A leucine on one strand of the single-stranded DNA-binding protein from Francisella sp. SYW-9 offers a hydrophobic foothold beside a glutamine and a proline, with charged residues farther out. This protein is the target of a 63-residue, three-helix minibinder. All structures and outcomes described here are computed predictions, and none has been checked by experiment.

Target sequence: MSTLNRLTLIGRLGQDPEVKTTEKGLKIANFSIATNGGSKDNPTTTWHRLTVFDKSAEFVEQYYHKGDLVLVDGELENRAYNDKDGNKKYQLQIKVRRTQPLSSARSTNNSDNIPTMEDLNTVDDIAY

Starting binder: SEDLRLFMLAYEALYAELSPRQQRSFYRRFRRLLARFARMSFERAIRLLRRAYRRAKAEAASQ

The binder's first helix lies across the target's Thr8, Ile10 and Leu102, while its third runs past the target's Gln100 toward the acidic tail. Each trial mutates the template, the best binder so far, and is compared with it. Mutated residues always belong to the binder, and the partners they touch to the target.

## Trial 1: Ala13

Alanine 13, which rests on Ile10 from the first helix, is changed to leucine. This is predicted to weaken binding greatly, and the template stays. No reliable complex emerges, perhaps because the gap over Ile10 admits little more than a methyl group.

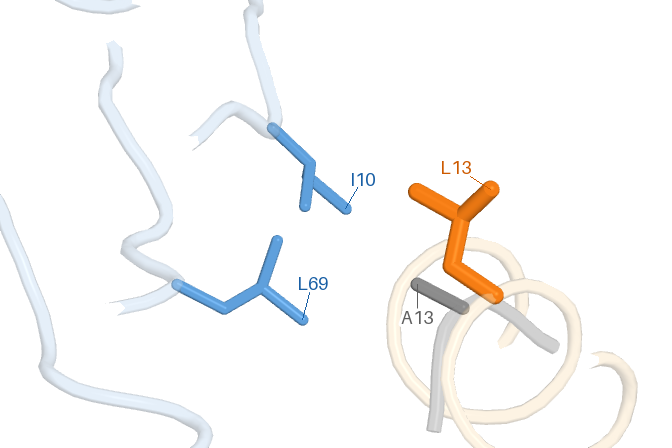
Alanine 13 to leucine near Ile10 and Leu69, with the old side chain gray, the new one orange and target residues blue. Throughout, dashed lines are the polar contacts of just the one model drawn; only those that persist from model to model count as bonds in the text.

## Trial 2: Glu2, Leu48 and Tyr53

The mutations are glutamate 2 to lysine, leucine 48 to phenylalanine and tyrosine 53 to asparagine. Glu2 pairs with Arg6 but sits near the like-charged Asp73, Leu48 contacts Tyr128, and Tyr53 grazes Ser103. Predicted binding is essentially unchanged, so the template is kept. Lys2 pairs with Asp73 and faces Arg6, plausibly an even trade. Phe48 leaves Tyr128, and Asn53 still grazes Ser103.

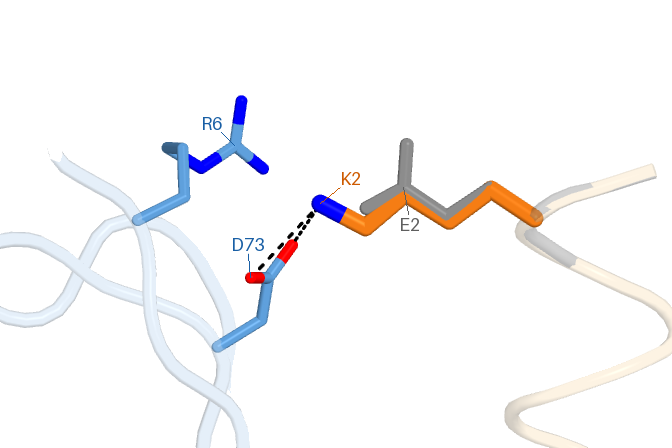
Glutamate 2 to lysine, with the target's Arg6 and Asp73.

## Trial 3: Leu14, Phe42 and Arg54

Leucine 14 to phenylalanine, phenylalanine 42 to tyrosine and arginine 54 to phenylalanine replace residues lying against Leu102, Arg98 and Asp112, respectively. Together they are predicted to weaken binding sharply and are discarded. The binder has no dependable placement; the new rings may crowd the interface, but this trial cannot separate them.

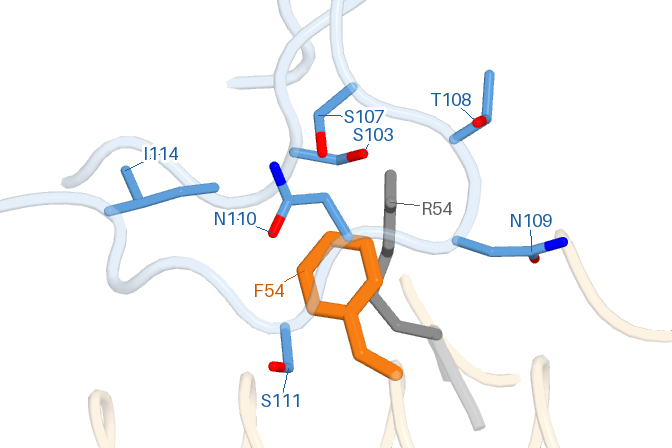
Arginine 54 to phenylalanine, near the target's Ser103, Ser111 and Ile114.

## Trial 4: Arg50

Arginine 50, on the third helix, is changed to phenylalanine. The arginine hydrogen-bonds to the backbone of Pro101 and Ile114 and lies against both and Leu102. The mutation is predicted to weaken binding and is dropped. Phe50 contacts Asn113 and Ile114, and the binder's hydrogen bonds to Glu118 also disappear. A ring that cannot donate to backbone carbonyls probably makes a poorer anchor.

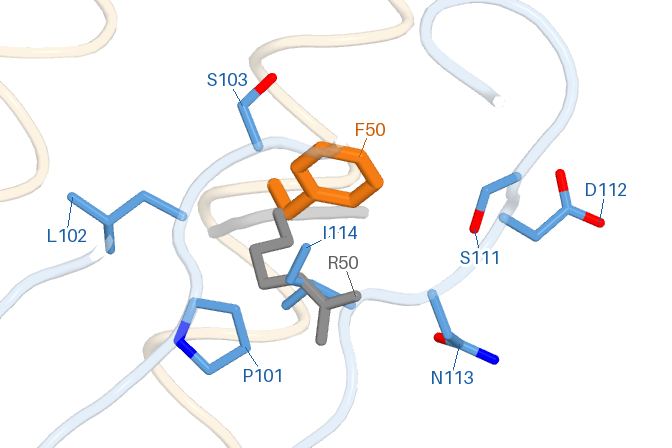
Arginine 50 to phenylalanine, among the target's Pro101, Leu102, Asn113 and Ile114.

## Trial 5: Leu14, Glu43 and Tyr53

This trial combines leucine 14 to valine, glutamate 43 to leucine and tyrosine 53 to methionine. The originals meet Leu102, the like-charged Glu118 and, faintly, Ser103. Binding is predicted to weaken severely, leaving the template in place. No convincing complex forms. Valine may fit Leu102 poorly, though the other mutations could contribute.

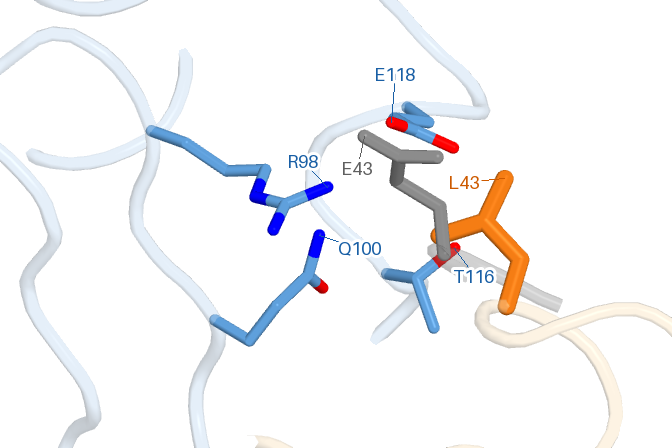
Glutamate 43 to leucine, with the target's Gln100, Thr116 and Glu118.

## Trial 6: Leu9

Leucine 9, which only brushes Thr8 and Ile10, becomes phenylalanine. The change is predicted to weaken binding and is not kept. Phe9 merely brushes Ile10, so the extra bulk gains nothing, but the contacts do not explain the loss.

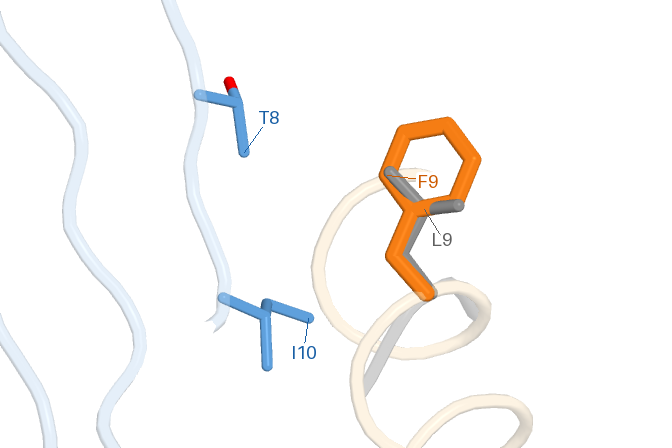
Leucine 9 to phenylalanine, beside the target's Thr8 and Ile10.

## Trial 7: Leu6, Met40 and Arg44

Here the mutations are leucine 6 to phenylalanine, methionine 40 to isoleucine and arginine 44 to tyrosine. Leu6 sits on Thr8, Met40 skims Tyr128, and Arg44 has a backbone hydrogen bond with Glu118. The set is predicted to weaken binding and is rejected. Phe6 spreads over Thr8, Asp73 and Arg98, but the binder shifts, and Ile40 and Tyr44 have no stable partners. Lost hydrogen bonds to Glu118 may outweigh the added packing.

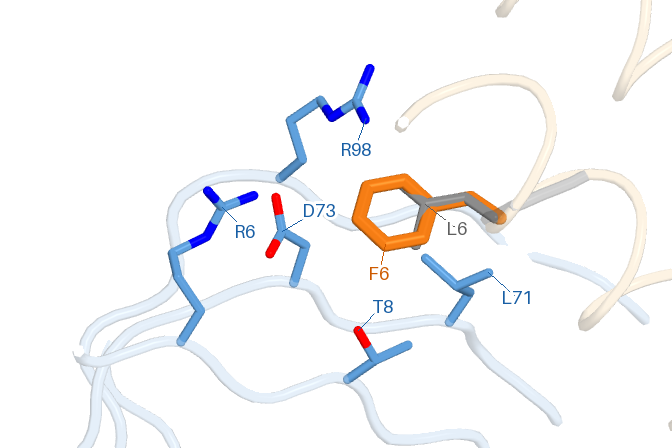
Leucine 6 to phenylalanine near Thr8, Asp73 and Arg98, with the old binder laid onto the new pose.

## Trial 8: Glu2, Ser41 and Glu43

Glutamate 2 to isoleucine, serine 41 to alanine and glutamate 43 to valine replace Arg6's salt-bridge partner, a hydrogen-bond partner of Glu118 and an acid crowding Glu118. They are predicted to weaken binding, and the template stands. Ile2 and Ala41 hold nothing, while Val43 just reaches Gln100. Relieving the repulsion apparently fails to repay the lost polar bonds.

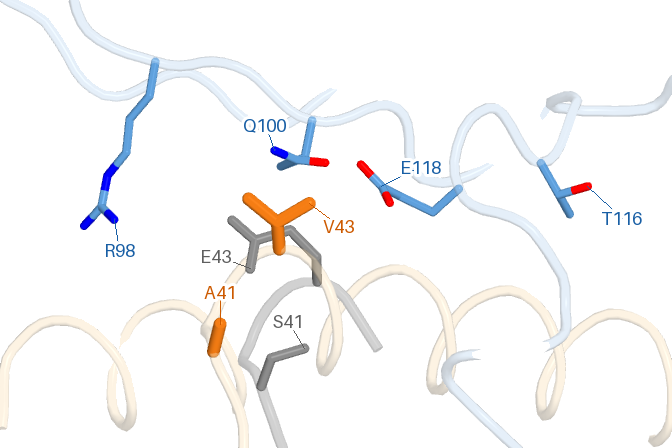
Glutamate 43 to valine and serine 41 to alanine, near the target's Gln100 and Glu118.

## Trial 9: Glu2, Arg36 and Arg44

Glutamate 2 to methionine, arginine 36 to serine and arginine 44 to glycine alter residues touching Arg6, Tyr128 and Glu118. The combination is set aside, as it is predicted to weaken binding. Those contacts vanish, and Met2 only skims Arg98. Glycine may also loosen the third helix.

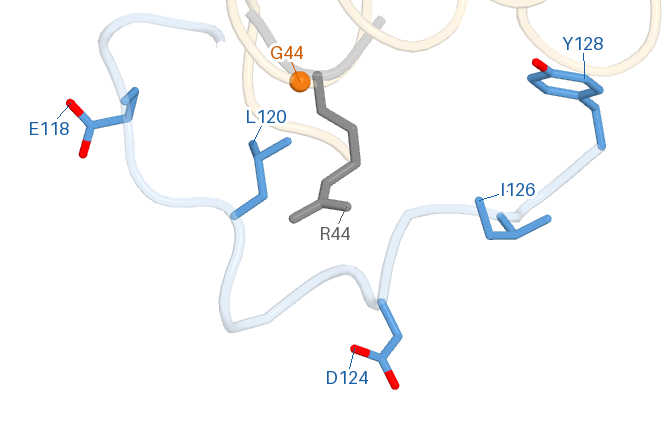
Arginine 44 to glycine, with the target's Glu118 and Tyr128.

## Trial 10: Arg47, Arg51 and Arg54

Arginine 47 to serine, arginine 51 to serine and arginine 54 to histidine reduce the third helix's positive charge. Arg47 forms salt bridges with Asp119 and Asp125, Arg51 grazes Ala127, and Arg54 lies on Asp112. Predicted binding hardly moves, and the template is retained. Ser47 only brushes Asp119, Ser51 is free, and His54 keeps Asp112. Salt bridges to a possibly mobile tail may be worth little.

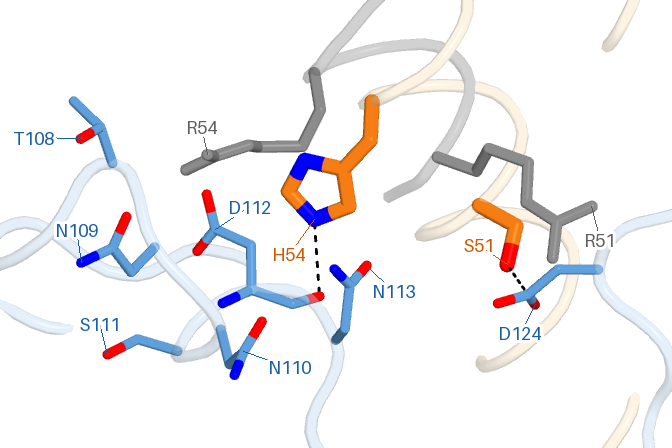
Arginine 54 to histidine and arginine 51 to serine, near the target's Asp112 and Asp124.

## Trial 11: Leu18, Ile46 and Tyr53

The mutations are leucine 18 to alanine, isoleucine 46 to methionine and tyrosine 53 to arginine. Leu18, in a loop, has no stable partner, Ile46 rests on Gln100, and Tyr53 grazes Ser103. This variant is predicted to strengthen binding and becomes the template. Ala18 and Arg53 make no lasting contact, while Met46 stays on Gln100. The binder's Glu43 now hydrogen-bonds to Gln100 and escapes Glu118's repulsion. Flexible methionine may permit this rearrangement, although its effect is not isolated.

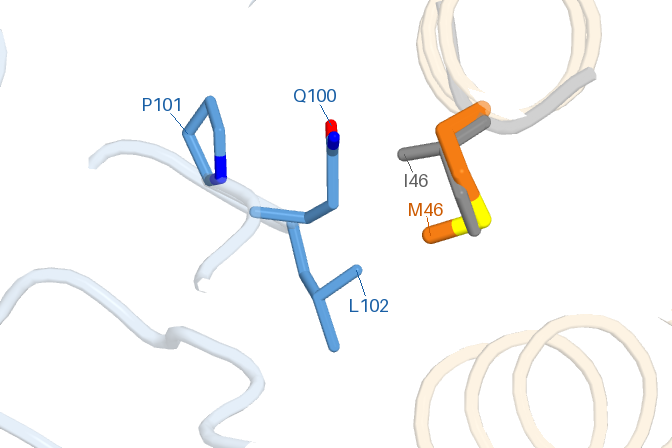
Isoleucine 46 to methionine, with the target's Gln100, Pro101 and Leu102.

## Trial 12: Met46, Arg50 and Arg51

Methionine 46 to leucine, arginine 50 to phenylalanine and arginine 51 to histidine come together. Met46 covers Gln100, Arg50 now hydrogen-bonds to Gln100 and the Pro101 backbone, and Arg51 pairs with Asp112. They are predicted to weaken binding greatly and are dropped. No trustworthy complex results; losing Arg50, already costly alone, is a likely contributor.

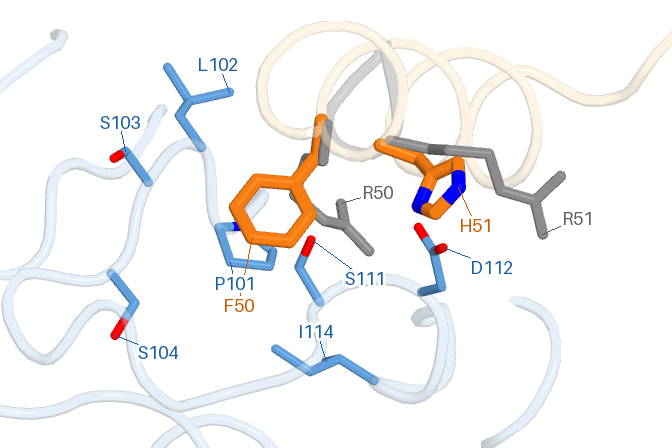
Arginine 50 to phenylalanine and arginine 51 to histidine near Pro101, Leu102 and Asp112, with the variant laid onto the earlier pose.

## Trial 13: Leu14

Leucine 14 to phenylalanine is tried alone, at the contact with Leu102. It is predicted to weaken binding drastically, and the template stays. The binder again lacks a credible placement. With the valine-containing variant, this suggests that the spot needs leucine's particular size and shape.

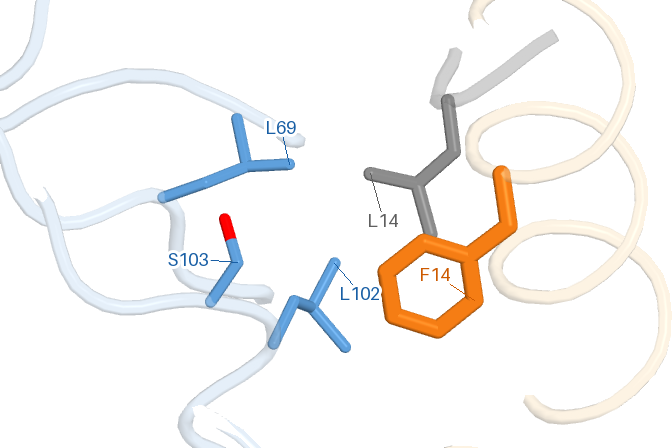
Leucine 14 to phenylalanine, among the target's Leu69, Leu102 and Ser103.

## Trial 14: Ser41

Serine 41, which hydrogen-bonds to Glu118 from the loop before the third helix, is changed to asparagine. Binding is predicted to weaken sharply, so serine remains. Asn41 scarcely reaches Glu118, and the binder's Glu43 loses Gln100 and returns beside Glu118. The short hydroxyl probably sets the local geometry, which neither asparagine nor alanine reproduces.

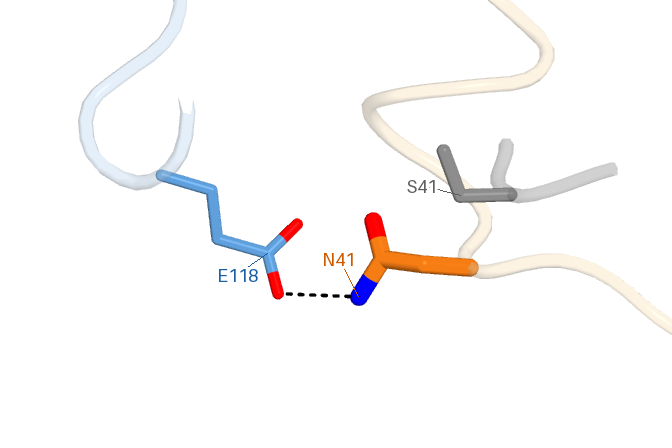
Serine 41 to asparagine, beside the target's Glu118.

## Trial 15: Arg50

Arginine 50 to proline replaces the residue bonded to Gln100 and Pro101 and lying on Leu102. It is predicted to weaken binding severely and is discarded. Pro50 contacts only Ile114, and the binder's Phe42 and Glu43 lose Gln100. Like phenylalanine, proline lacks arginine's hydrogen-bond donors, and it may also distort the helix.

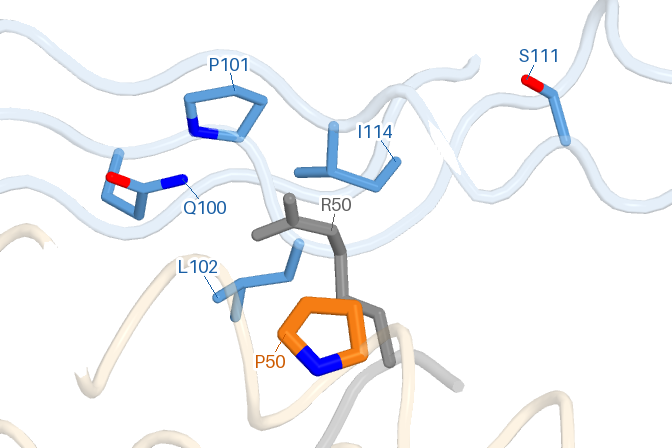
Arginine 50 to proline, near the target's Gln100, Pro101 and Ile114.

## Trial 16: Ala13

Alanine 13, still against Ile10, is changed to methionine. The template is kept, since this is predicted to weaken binding greatly. Met13 retains Ile10, but the third helix loses contacts with Gln100, Thr116 and Asp112. As with leucine, extra bulk here may keep the binder from seating closely.

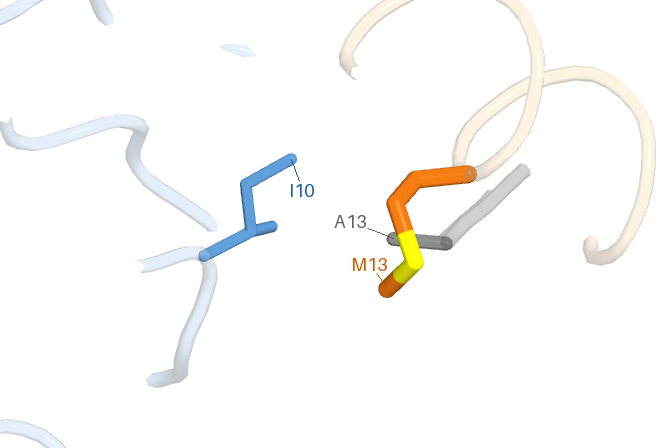
Alanine 13 to methionine, against the target's Ile10.

## Trial 17: Arg53

Arginine 53 to tyrosine restores the starting residue where arginine has no stable partner. This is predicted to strengthen binding, and the variant becomes the template. Tyr53 grazes Ser103, and the binder's Arg51 gains a salt bridge with Asp125. Such modest changes do not clearly explain the gain.

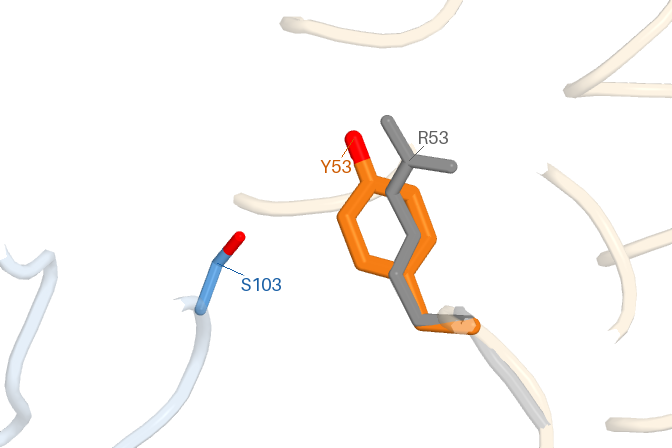
Arginine 53 to tyrosine near Ser103, with the old binder laid onto the new pose.

## Trial 18: Glu2, Phe42 and Arg44

Glutamate 2 to aspartate, phenylalanine 42 to tyrosine and arginine 44 to glutamine change residues that pair with Arg6, lie on Arg98 and skim Glu118, respectively. They are predicted to weaken binding sharply and are rejected. No reliable complex forms. Tyr42 also appears in trial 3, so its hydroxyl may fit poorly, but it is never tested alone.

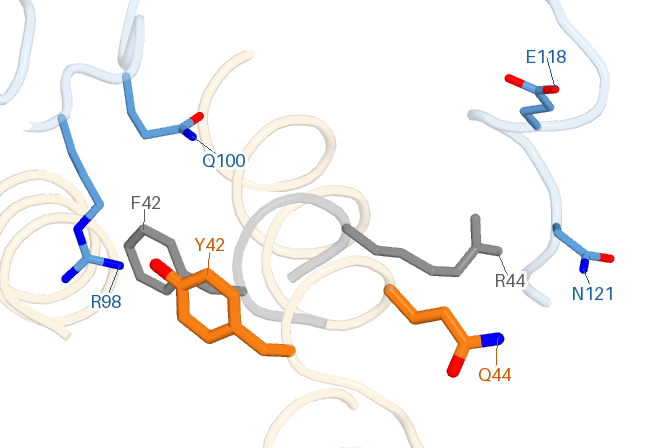
Arginine 44 to glutamine and phenylalanine 42 to tyrosine near Arg98, Gln100 and Glu118, with the variant laid onto the earlier pose.

## What the target wants

The best design comes from trial 17 and carries just leucine 18 to alanine and isoleucine 46 to methionine. Its interface is modelled with confidence, and it is predicted to bind far more strongly than the starting binder.

Final binder: SEDLRLFMLAYEALYAEASPRQQRSFYRRFRRLLARFARMSFERAMRLLRRAYRRAKAEAASQ

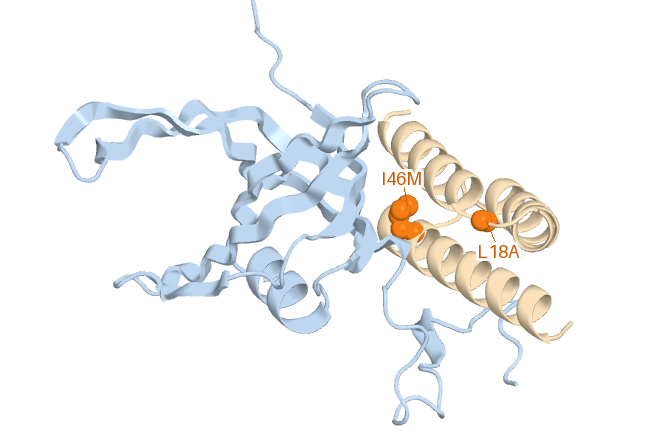
The final complex, with the target pale blue, the binder pale orange and side chains that differ from the start as orange spheres.

The predictions favor a closely fitted first helix, with the binder's small Ala13 over the target's Ile10 and its Leu14 against Leu102. On the third helix, they favor Arg50 bonding to the target's Gln100 and Pro101 backbone, supported by Met46 and Glu43 at Gln100 and Phe42 at Arg98, although those three are never varied alone. Serine is preferred at binder position 41, and tyrosine over arginine at 53. The binder's charges at 2, 47, 51 and 54 appear more negotiable. The changes to avoid, on these predictions, are added bulk at binder positions 9, 13 and 14 and the loss of hydrogen bonding at 41 or 50.